# Designing a nanobody against CsgC

The target is the curli assembly protein CsgC from Enterobacteriaceae.

Target sequence: MYTMVLLAALSNQIVFDAQQQGSVWTVVPQVLLAQDCECQIQVEAVRKGSSGNSNTRQRSQAHIKGNAPFQVSRLAINVEPGDDLIIKVSVSDGKTVNLTQQWSPPGTL

Starting nanobody, numbered sequentially along the chain: QVQLQESGGGLVQAGGSLRLSCAASGSISDGNLMGWYRQAPGKQREFVAISLRRITDYAGSVKGRFTISRDNAKNTVYLQMNSLEPEDTAVYYCNVNYNGRQYWGQGTQVTVSA

Predicted complex (target, then binder):
């Protein structure tokens, strides 16, 4: 338990804080880096559903302080039954930092 | 719990092909995001490909050369890798999102020689 927590705090990672209220998902991607970074961040949301498809992409620059969670953005997305949604977050400094992680709402069986 | 088992890695010459497989245990369906990531020595794990029902996506460096597919009856995701290059050398990991958690396989080594 303690070893896993320490390892996670020392490794670069992207995690998603997600909450659902009704059909709306609020998703907050967070970046944890072991070092300071002048990083480019890209957030892409891909949605496919019966009423249509969308793909949005935003790029930004950020100074990310090492060893502290960095909140990328707050996404509020309405997800109807049968919709597919992927949120992809990429973080790069063009050198040693190059992270990508995706998130989707929990599936149903 | 979900267990993932990758297979299909190996040594191949540049220009060659490999097909990776990832078998998942448990009640995985096409509603669960599955994907492939890779990690070269000394580098961060990077995204390769993902599949979720009607959505597929690829890293720019592999688009057009790699194809992700699924056999949901076997709870298996595949990565067909064509036109392999030495820079594709890495340990390839399977990933699934299930019940709000991410699960990873132990990885399979792919080595592409010049």
């Amino acid at each position: 338990m303690y070893t896993m927590v320490l390892l996670a705090a020392l490794s670069n990672q992207i995690v998603f804080d997600a909450q659902q209220q009704g059909s709306v998902w609020t998703v907050v991607p967070q970046v944890l880096l072991a070092q300071d970074c002048e990083c480019q961040i890209q957030v892409e949301a891909v949605r496919k559903g019966s009423s249509g498809n969308s793909n949005t992409r935003q790029r930004s620059q950020a100074h990310i302080k090492g060893n502290a969670p960095f909140q990328v953005s707050r996404l509020a997305i309405n997800v109807e039954p049968g919709d597919d949604l992927i949120i992809k977050v990429s973080v790069s400094d063009g050198k040693t930092v190059n992270l990508t992680q995706q998130w989707s709402p929990p599936g149903t069986l | 719990q979900v267990q993932l088992q990758e297979s299909g890695g190996g040594l191949v010459q540049a220009g060659g092909s490999l097909r990776l497989s990832c078998a998942a245990s448990g009640s995985i369906s096409d509603g669960n995001l599955m994907g492939w990531y890779r990690q070269a020595p000394g580098k961060q794990r990077e995204f390769v490909a993902i599949s979720l029902r009607r959505i597929t996506d690829y890293a720019g460096s592999v688009k057009g050369r790699f194809t992700i597919s699924r056999d949901n009856a076997k709870n298996t995701v595949y990565l067909q890798m064509n036109s392999l290059e030495p820079e594709d050398t890495a340990v390839y990991y399977c990933n699934v999102n299930y019940n709000g958690r991410q699960y990873w396989g132990q990885g399979t080594q792919v080595t592409v020689s010049a």

Every structure and binding outcome here is computed rather than measured.

## L52M

What does L52M do to binding? It is predicted to impair it. The binder's Leu52, in CDR2, rests against the target's Asp84 and Ile86. With the longer, more flexible methionine, no reliable binding pose emerges, so the cause is unclear. The starting design remains the reference.

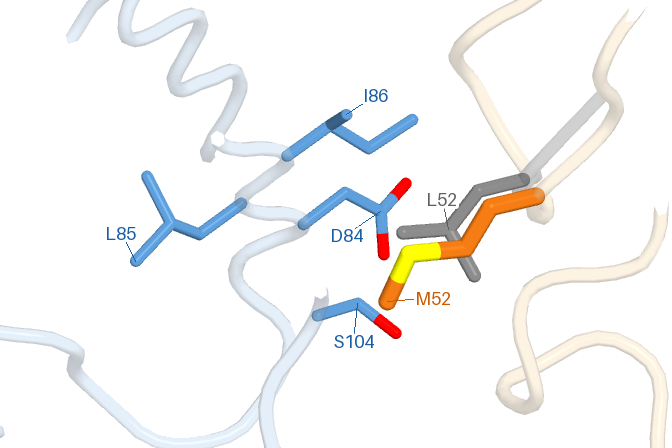
L52M near the target's Asp84, Ile86 and Ser104, with the old side chain gray, the new one orange and target residues blue. Throughout, dashed lines are the polar contacts of just the one model drawn; only those that persist from model to model count as bonds in the text.

## R53Y/R54F/N95G

Would R53Y/R54F/N95G beat the reference? Probably not; it is predicted to fall far short. Both CDR2 arginines form salt bridges to the target's Asp84, which aromatic rings cannot replace. That may explain why the pose becomes uncertain, although the binder's Asn95, grazing the target's Gln101, changes too.

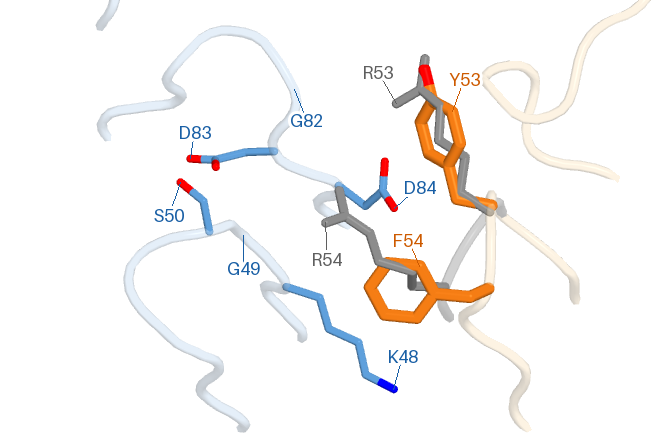
R53Y and R54F, laid onto the reference pose, near the target's Lys48 and Asp84.

## G31L/R54L/Q102A

Does G31L/R54L/Q102A send binding up or down, or leave it flat? Down, in the prediction, with no dependable pose. Leucine cannot keep Arg54's salt bridge, and alanine gives up the hydrogen bonds from the binder's CDR3 Gln102 to the target's Gln101 and Gln102. The binder's Gly31 also gains bulk near the target's Gly107. Any of these could contribute.

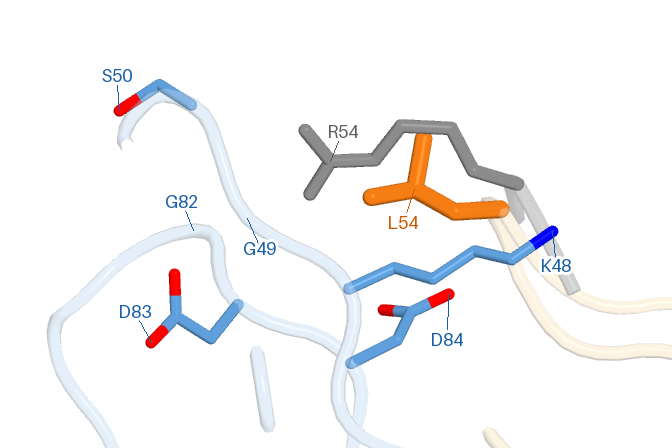
R54L near the target's Lys48, Gly82 and Asp84.

## S27I/R54K/D57S

Does S27I/R54K/D57S affect binding? It seems to: predicted binding weakens, and the pose is unresolved. Lysine keeps the binder's charge at 54 but offers fewer hydrogen bonds, while serine removes Asp57's salt bridge to the target's Lys88. The binder's Ser27 has no lasting contact to lose.

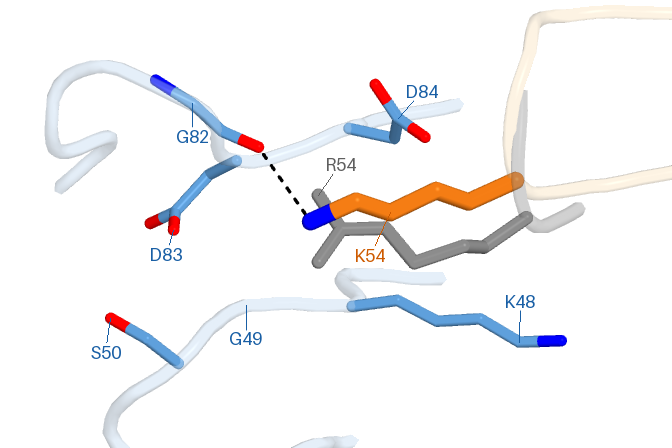
R54K near the target's Lys48, Gly82 and Asp84.

## L33Y/R53K/D57L

How does L33Y/R53K/D57L change the favourability of binding? The computed favourability goes down, with no clear pose. The binder's Leu33, in CDR1, sits against the target's Ile86, Gln102, Trp103 and Ser104, where tyrosine may fit poorly. The variant also alters the binder's partner for Asp84 and removes its partner for Lys88.

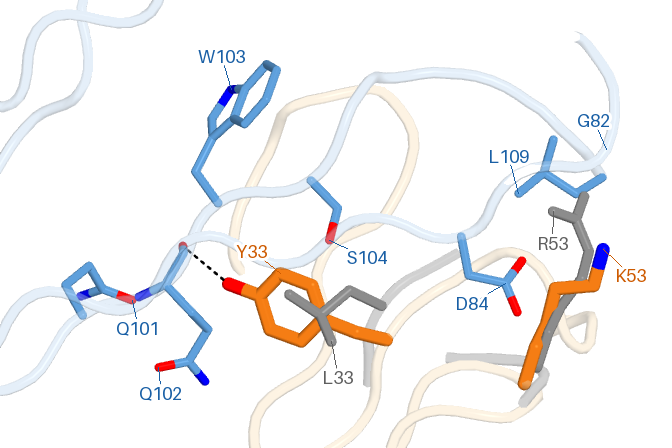
L33Y and R53K near the target's Asp84, Gln102 and Trp103.

## I55Y

What is the effect of I55Y? Improved binding is predicted. The binder's Ile55, in CDR2, touches the target's Val46, Lys48, Asp84 and Ile86, while tyrosine keeps only Ile86, and neighbouring Arg54 loses hydrogen bonds.

Elsewhere, the binder's Asn97 gains packing on the target's Trp103 and a hydrogen bond to the Ser104 backbone. The ring may help by changing how the whole binder sits. This variant becomes the reference.

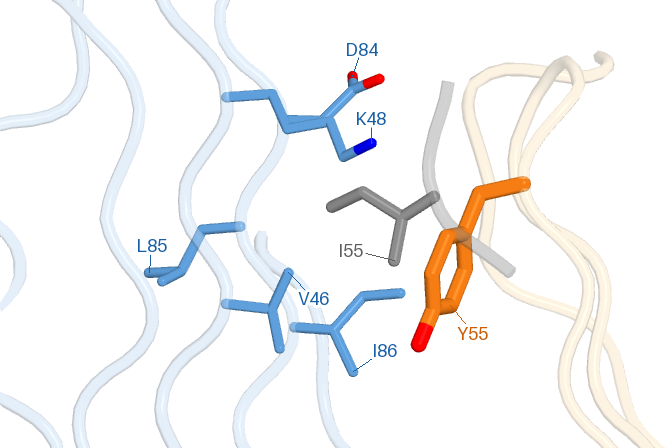
I55Y near the target's Val46, Lys48 and Ile86.

## L52M/G100I

Would L52M/G100I outperform the new reference? Most likely, yes, by the prediction. In CDR3, Gly100 only skims the target, whereas isoleucine packs against the target's Trp25 and Trp103 and makes a backbone hydrogen bond to Trp103. The binder's Met52 keeps leucine's contacts and reaches the target's Ser104.

Covering two tryptophans with a hydrophobic side chain is a plausible source of the gain, particularly as L52M alone fared worse in the starting design. Both substitutions carry forward.

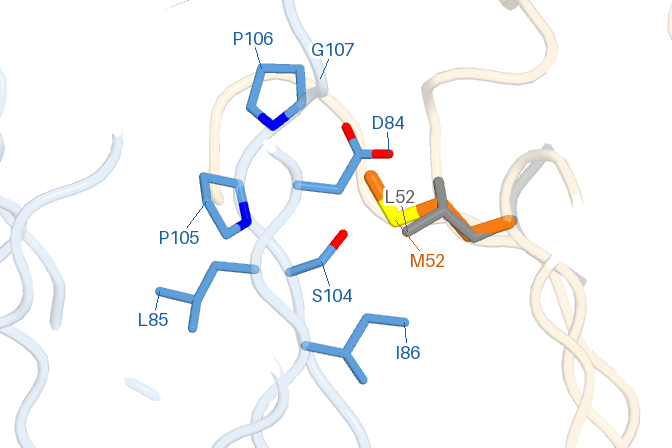
L52M near the target's Asp84, Ile86 and Ser104.

## I50L/D57R

Up, down or flat for I50L/D57R? Sharply down, as modelled, with no trustworthy pose. The binder's Asp57 pairs with the target's Lys88 and hydrogen-bonds to its Gln102, so arginine probably turns attraction into repulsion. Leucine may also disturb the binder's packing from position 50 onto that glutamine.

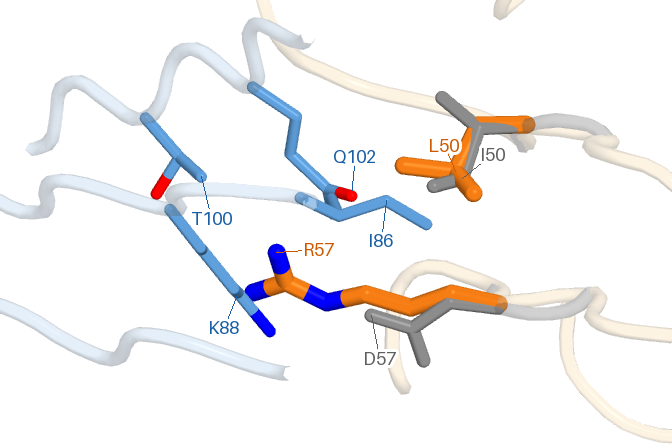
I50L and D57R, laid onto the reference pose, near the target's Lys88 and Gln102.

## Y55I/N95G/I100G

Does Y55I/N95G/I100G make a difference? It appears to: predicted binding weakens greatly, and the pose shifts. The binder's Gly100 gives up both target tryptophans, and Gly95 loses a faint contact with the target's Gln101. Ile55 touches more of the target than tyrosine does, but that evidently does not compensate.

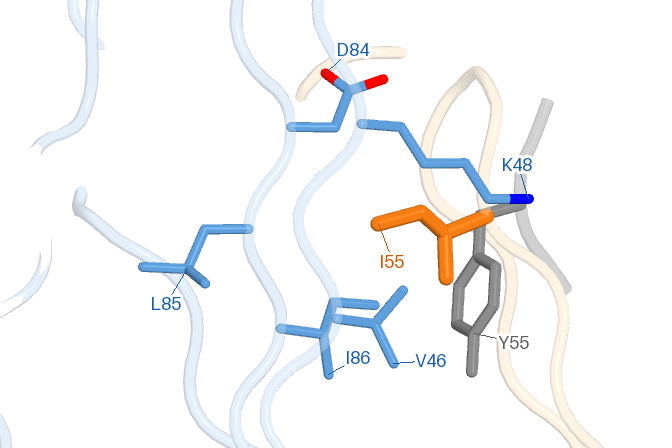
Y55I near the target's Val46, Lys48 and Ile86.

## G31Q/N32H

What happens to binding favourability with G31Q/N32H? It is predicted to drop steeply, leaving the pose uncertain. In CDR1, Gly31 forms a backbone-to-backbone hydrogen bond with the target's Gly107, and Asn32 brushes the target's Pro106. Larger side chains may not suit this close approach.

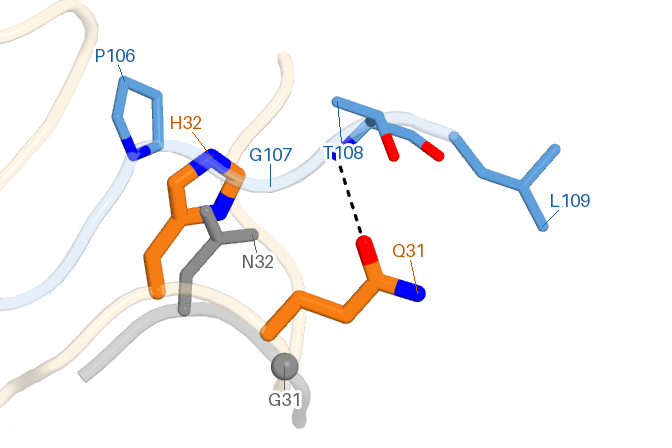
G31Q and N32H near the target's Pro106 and Gly107.

## N99G

How does N99G fare? Predicted binding is badly impaired. The binder's Asn99 has no persistent target contact, and glycine merely grazes the target's Pro106. Next door, however, Ile100 loses both its packing and its hydrogen bond to the target's Trp103. Asparagine may hold CDR3 in the shape that presents Ile100.

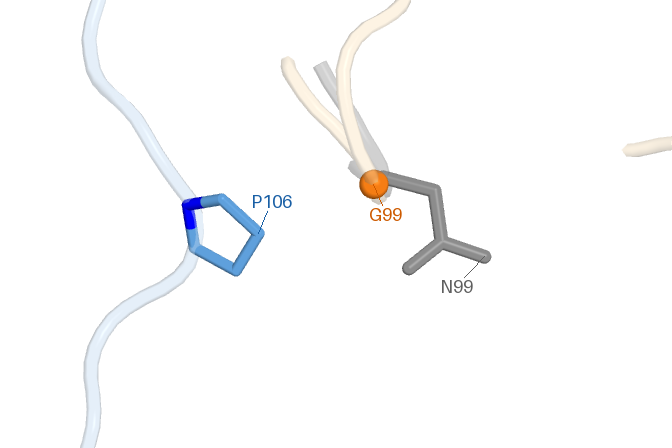
N99G near the target's Pro106.

## S27A/N95M/Q102H

If built, would S27A/N95M/Q102H beat the reference? The prediction says yes. The binder's His102 keeps glutamine's contacts with the target's Trp103 and Gln102 backbone, adds packing on Phe16 and Gln101, and hydrogen-bonds to Gln101. A polar ring suits this mix of aromatic and amide neighbours.

The binder's Ala27 and Met95 add no contacts, so histidine is the likeliest contributor, though it is not tested alone. All three enter the reference.

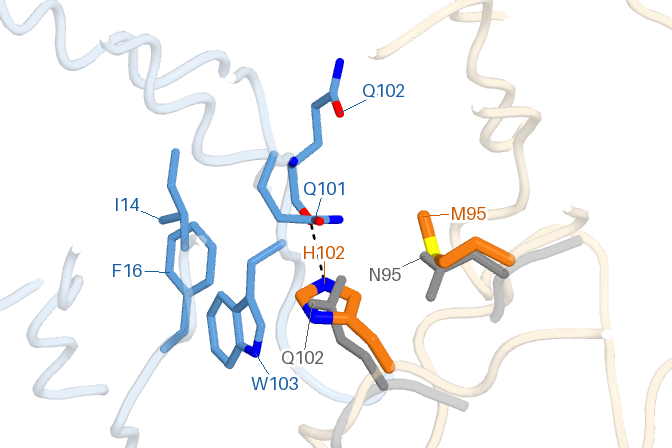
Q102H and N95M near the target's Phe16, Gln101 and Trp103.

## L33F

Does L33F move binding up, down or not at all? Far down, in the prediction. The binder's Leu33 nestles against the target's Ile86, Gln102 and Trp103, and phenylalanine yields no credible pose. Together with the earlier tyrosine variant, this suggests a site particular about shape.

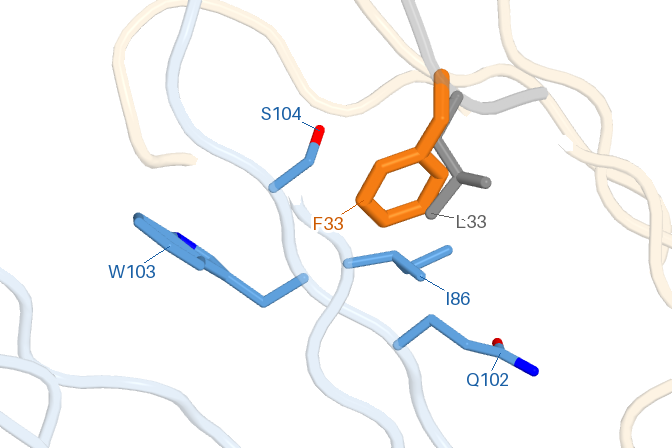
L33F near the target's Ile86, Gln102 and Trp103.

## Y55I/N97Q/H102D

Does Y55I/N97Q/H102D alter binding? It seems to: modelled binding is much weaker. The binder's Asp102 still hydrogen-bonds to the target's Gln101 but loses the ring's packing on Phe16 and Trp103. The binder's Gln97 and Leu33 also lack contact with that tryptophan. Ile55 again broadens its contacts without rescuing the variant.

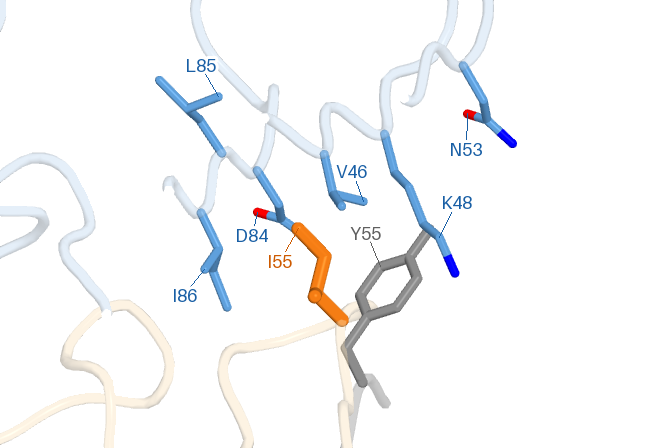
Y55I near the target's Val46, Lys48 and Ile86.

## M95N/N97Q

How does binding favourability respond to M95N/N97Q? It is predicted to rise. The binder's Gln97 keeps asparagine's packing on the target's Trp103 and its bond to the Ser104 backbone, while dropping another bond to that serine. Position 95 still only grazes the target's Gln101.

These local contacts don't explain the gain, though framework Tyr37 and Gln44 trade hydrogen bonds, now reaching the backbone of the target's Thr100 and Asn12. This variant becomes the reference.

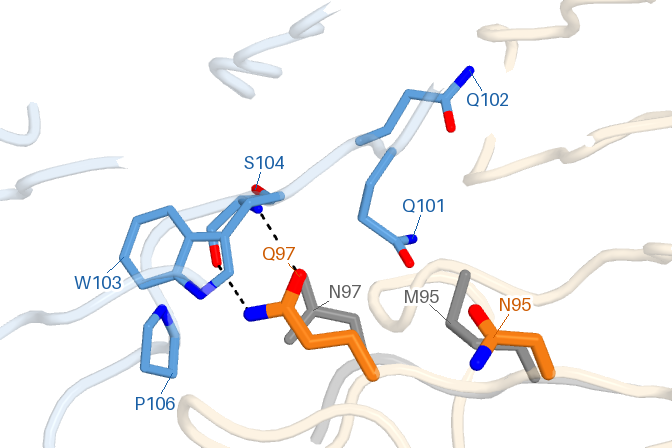
M95N and N97Q near the target's Gln101, Trp103 and Ser104.

## L33M/R53G

What does L33M/R53G do to binding? Severe impairment is predicted, with no settled pose. Glycine removes the binder's Arg53 salt bridge to the target's Asp84, and methionine replaces the branched leucine lying against the target's Gln102, Trp103 and Ser104. Either could be costly.

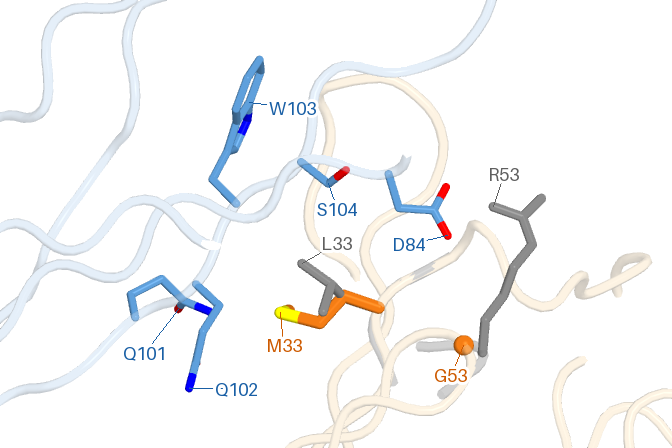
L33M and R53G, laid onto the reference pose, near the target's Asp84 and Trp103.

## I50L/N99L

Would I50L/N99L overtake the reference? Probably not; it is computed to fall well short, without a convincing pose. Leucine changes the branching of the binder's Ile50 against the target's Gln102. It also replaces Asn99, whose suspected role in shaping CDR3 may need a small polar side chain.

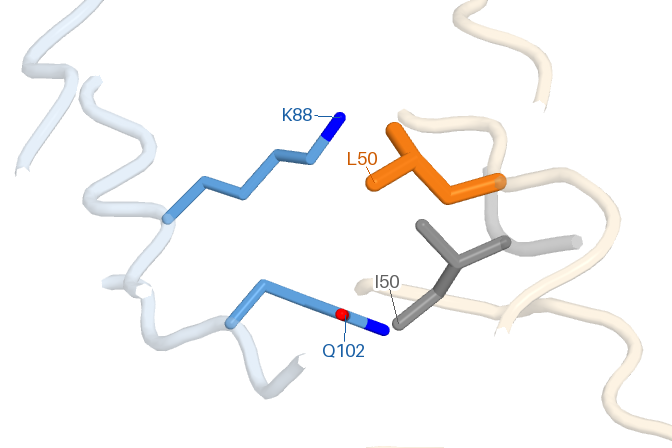
I50L near the target's Lys88 and Gln102.

## I50V/R54L

Is binding up, down or flat with I50V/R54L? About flat, as predicted. The binder's Val50, branched like isoleucine, still packs on the target's Gln102. Arg54 by now only brushes the target's Lys48, as does leucine, so its original salt bridge is no longer at stake. The reference stays.

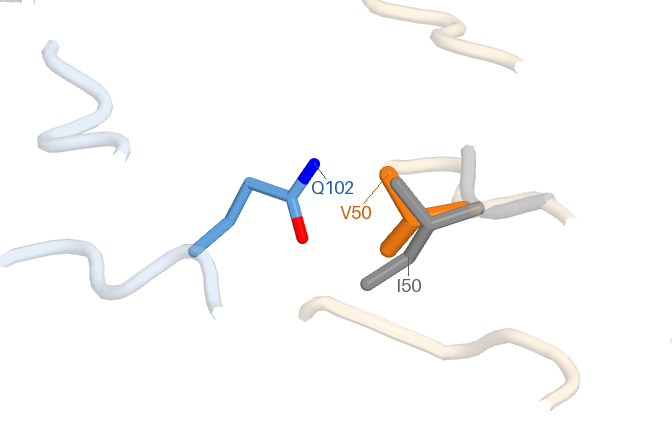
I50V beside the target's Gln102.

## Q97V/N99K

Does Q97V/N99K influence binding? Apparently so: predicted binding weakens greatly, and the pose moves. The binder's Val97 still touches the target's Trp103, but its side chain cannot hydrogen-bond to the Ser104 backbone. Lys99 only skims the target's Pro106 and may unsettle the loop.

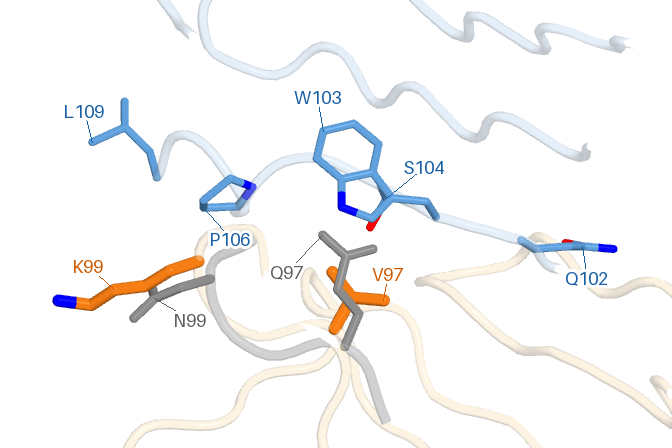
Q97V and N99K near the target's Trp103, Ser104 and Pro106.

## What CsgC wants from a binder

The best design is the M95N/N97Q variant, which differs from the start by S27A/L52M/I55Y/N97Q/G100I/Q102H. It is predicted to bind far better, with a confidently modelled interface.

Final sequence: QVQLQESGGGLVQAGGSLRLSCAASGAISDGNLMGWYRQAPGKQREFVAISMRRYTDYAGSVKGRFTISRDNAKNTVYLQMNSLEPEDTAVYYCNVQYNIRHYWGQGTQVTVSA

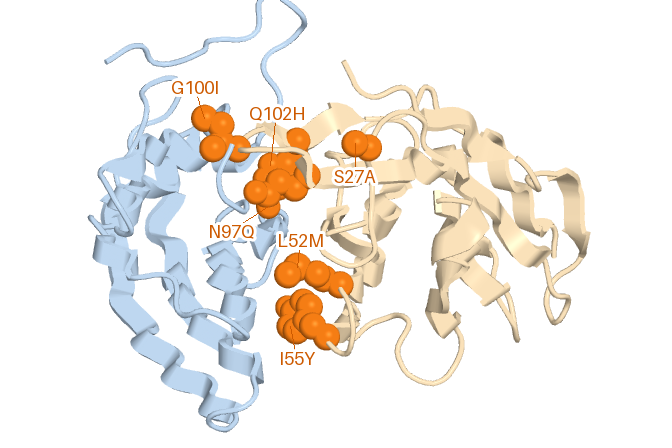
The final complex, with the target pale blue, the binder pale orange and side chains that differ from the start as orange spheres.

The predictions favour surrounding the target's Trp103. That means leucine at binder position 33, a hydrophobic side chain at 100 that also reaches the target's Trp25, and a polar ring at 102 beside the target's Phe16 and Gln101. An amide at binder position 97 bonds to the target's Ser104 backbone, while framework Tyr37, Gln44 and Phe47 extend the interface.

In CDR2, they favour tyrosine at 55 and methionine at 52 against the target's Ile86, with isoleucine or valine at 50. Complementary charges flank this patch: the binder's Arg53 meets the target's Asp84, and its Asp57 meets Lys88.

They disfavour aromatics at binder position 33, added bulk at 31 and 32, and losing the charge pairs at 53 and 57, though much of that evidence comes from combined substitutions. They also argue against replacing the binder's Asn99, which hardly touches CsgC yet appears to support a neighbour that does.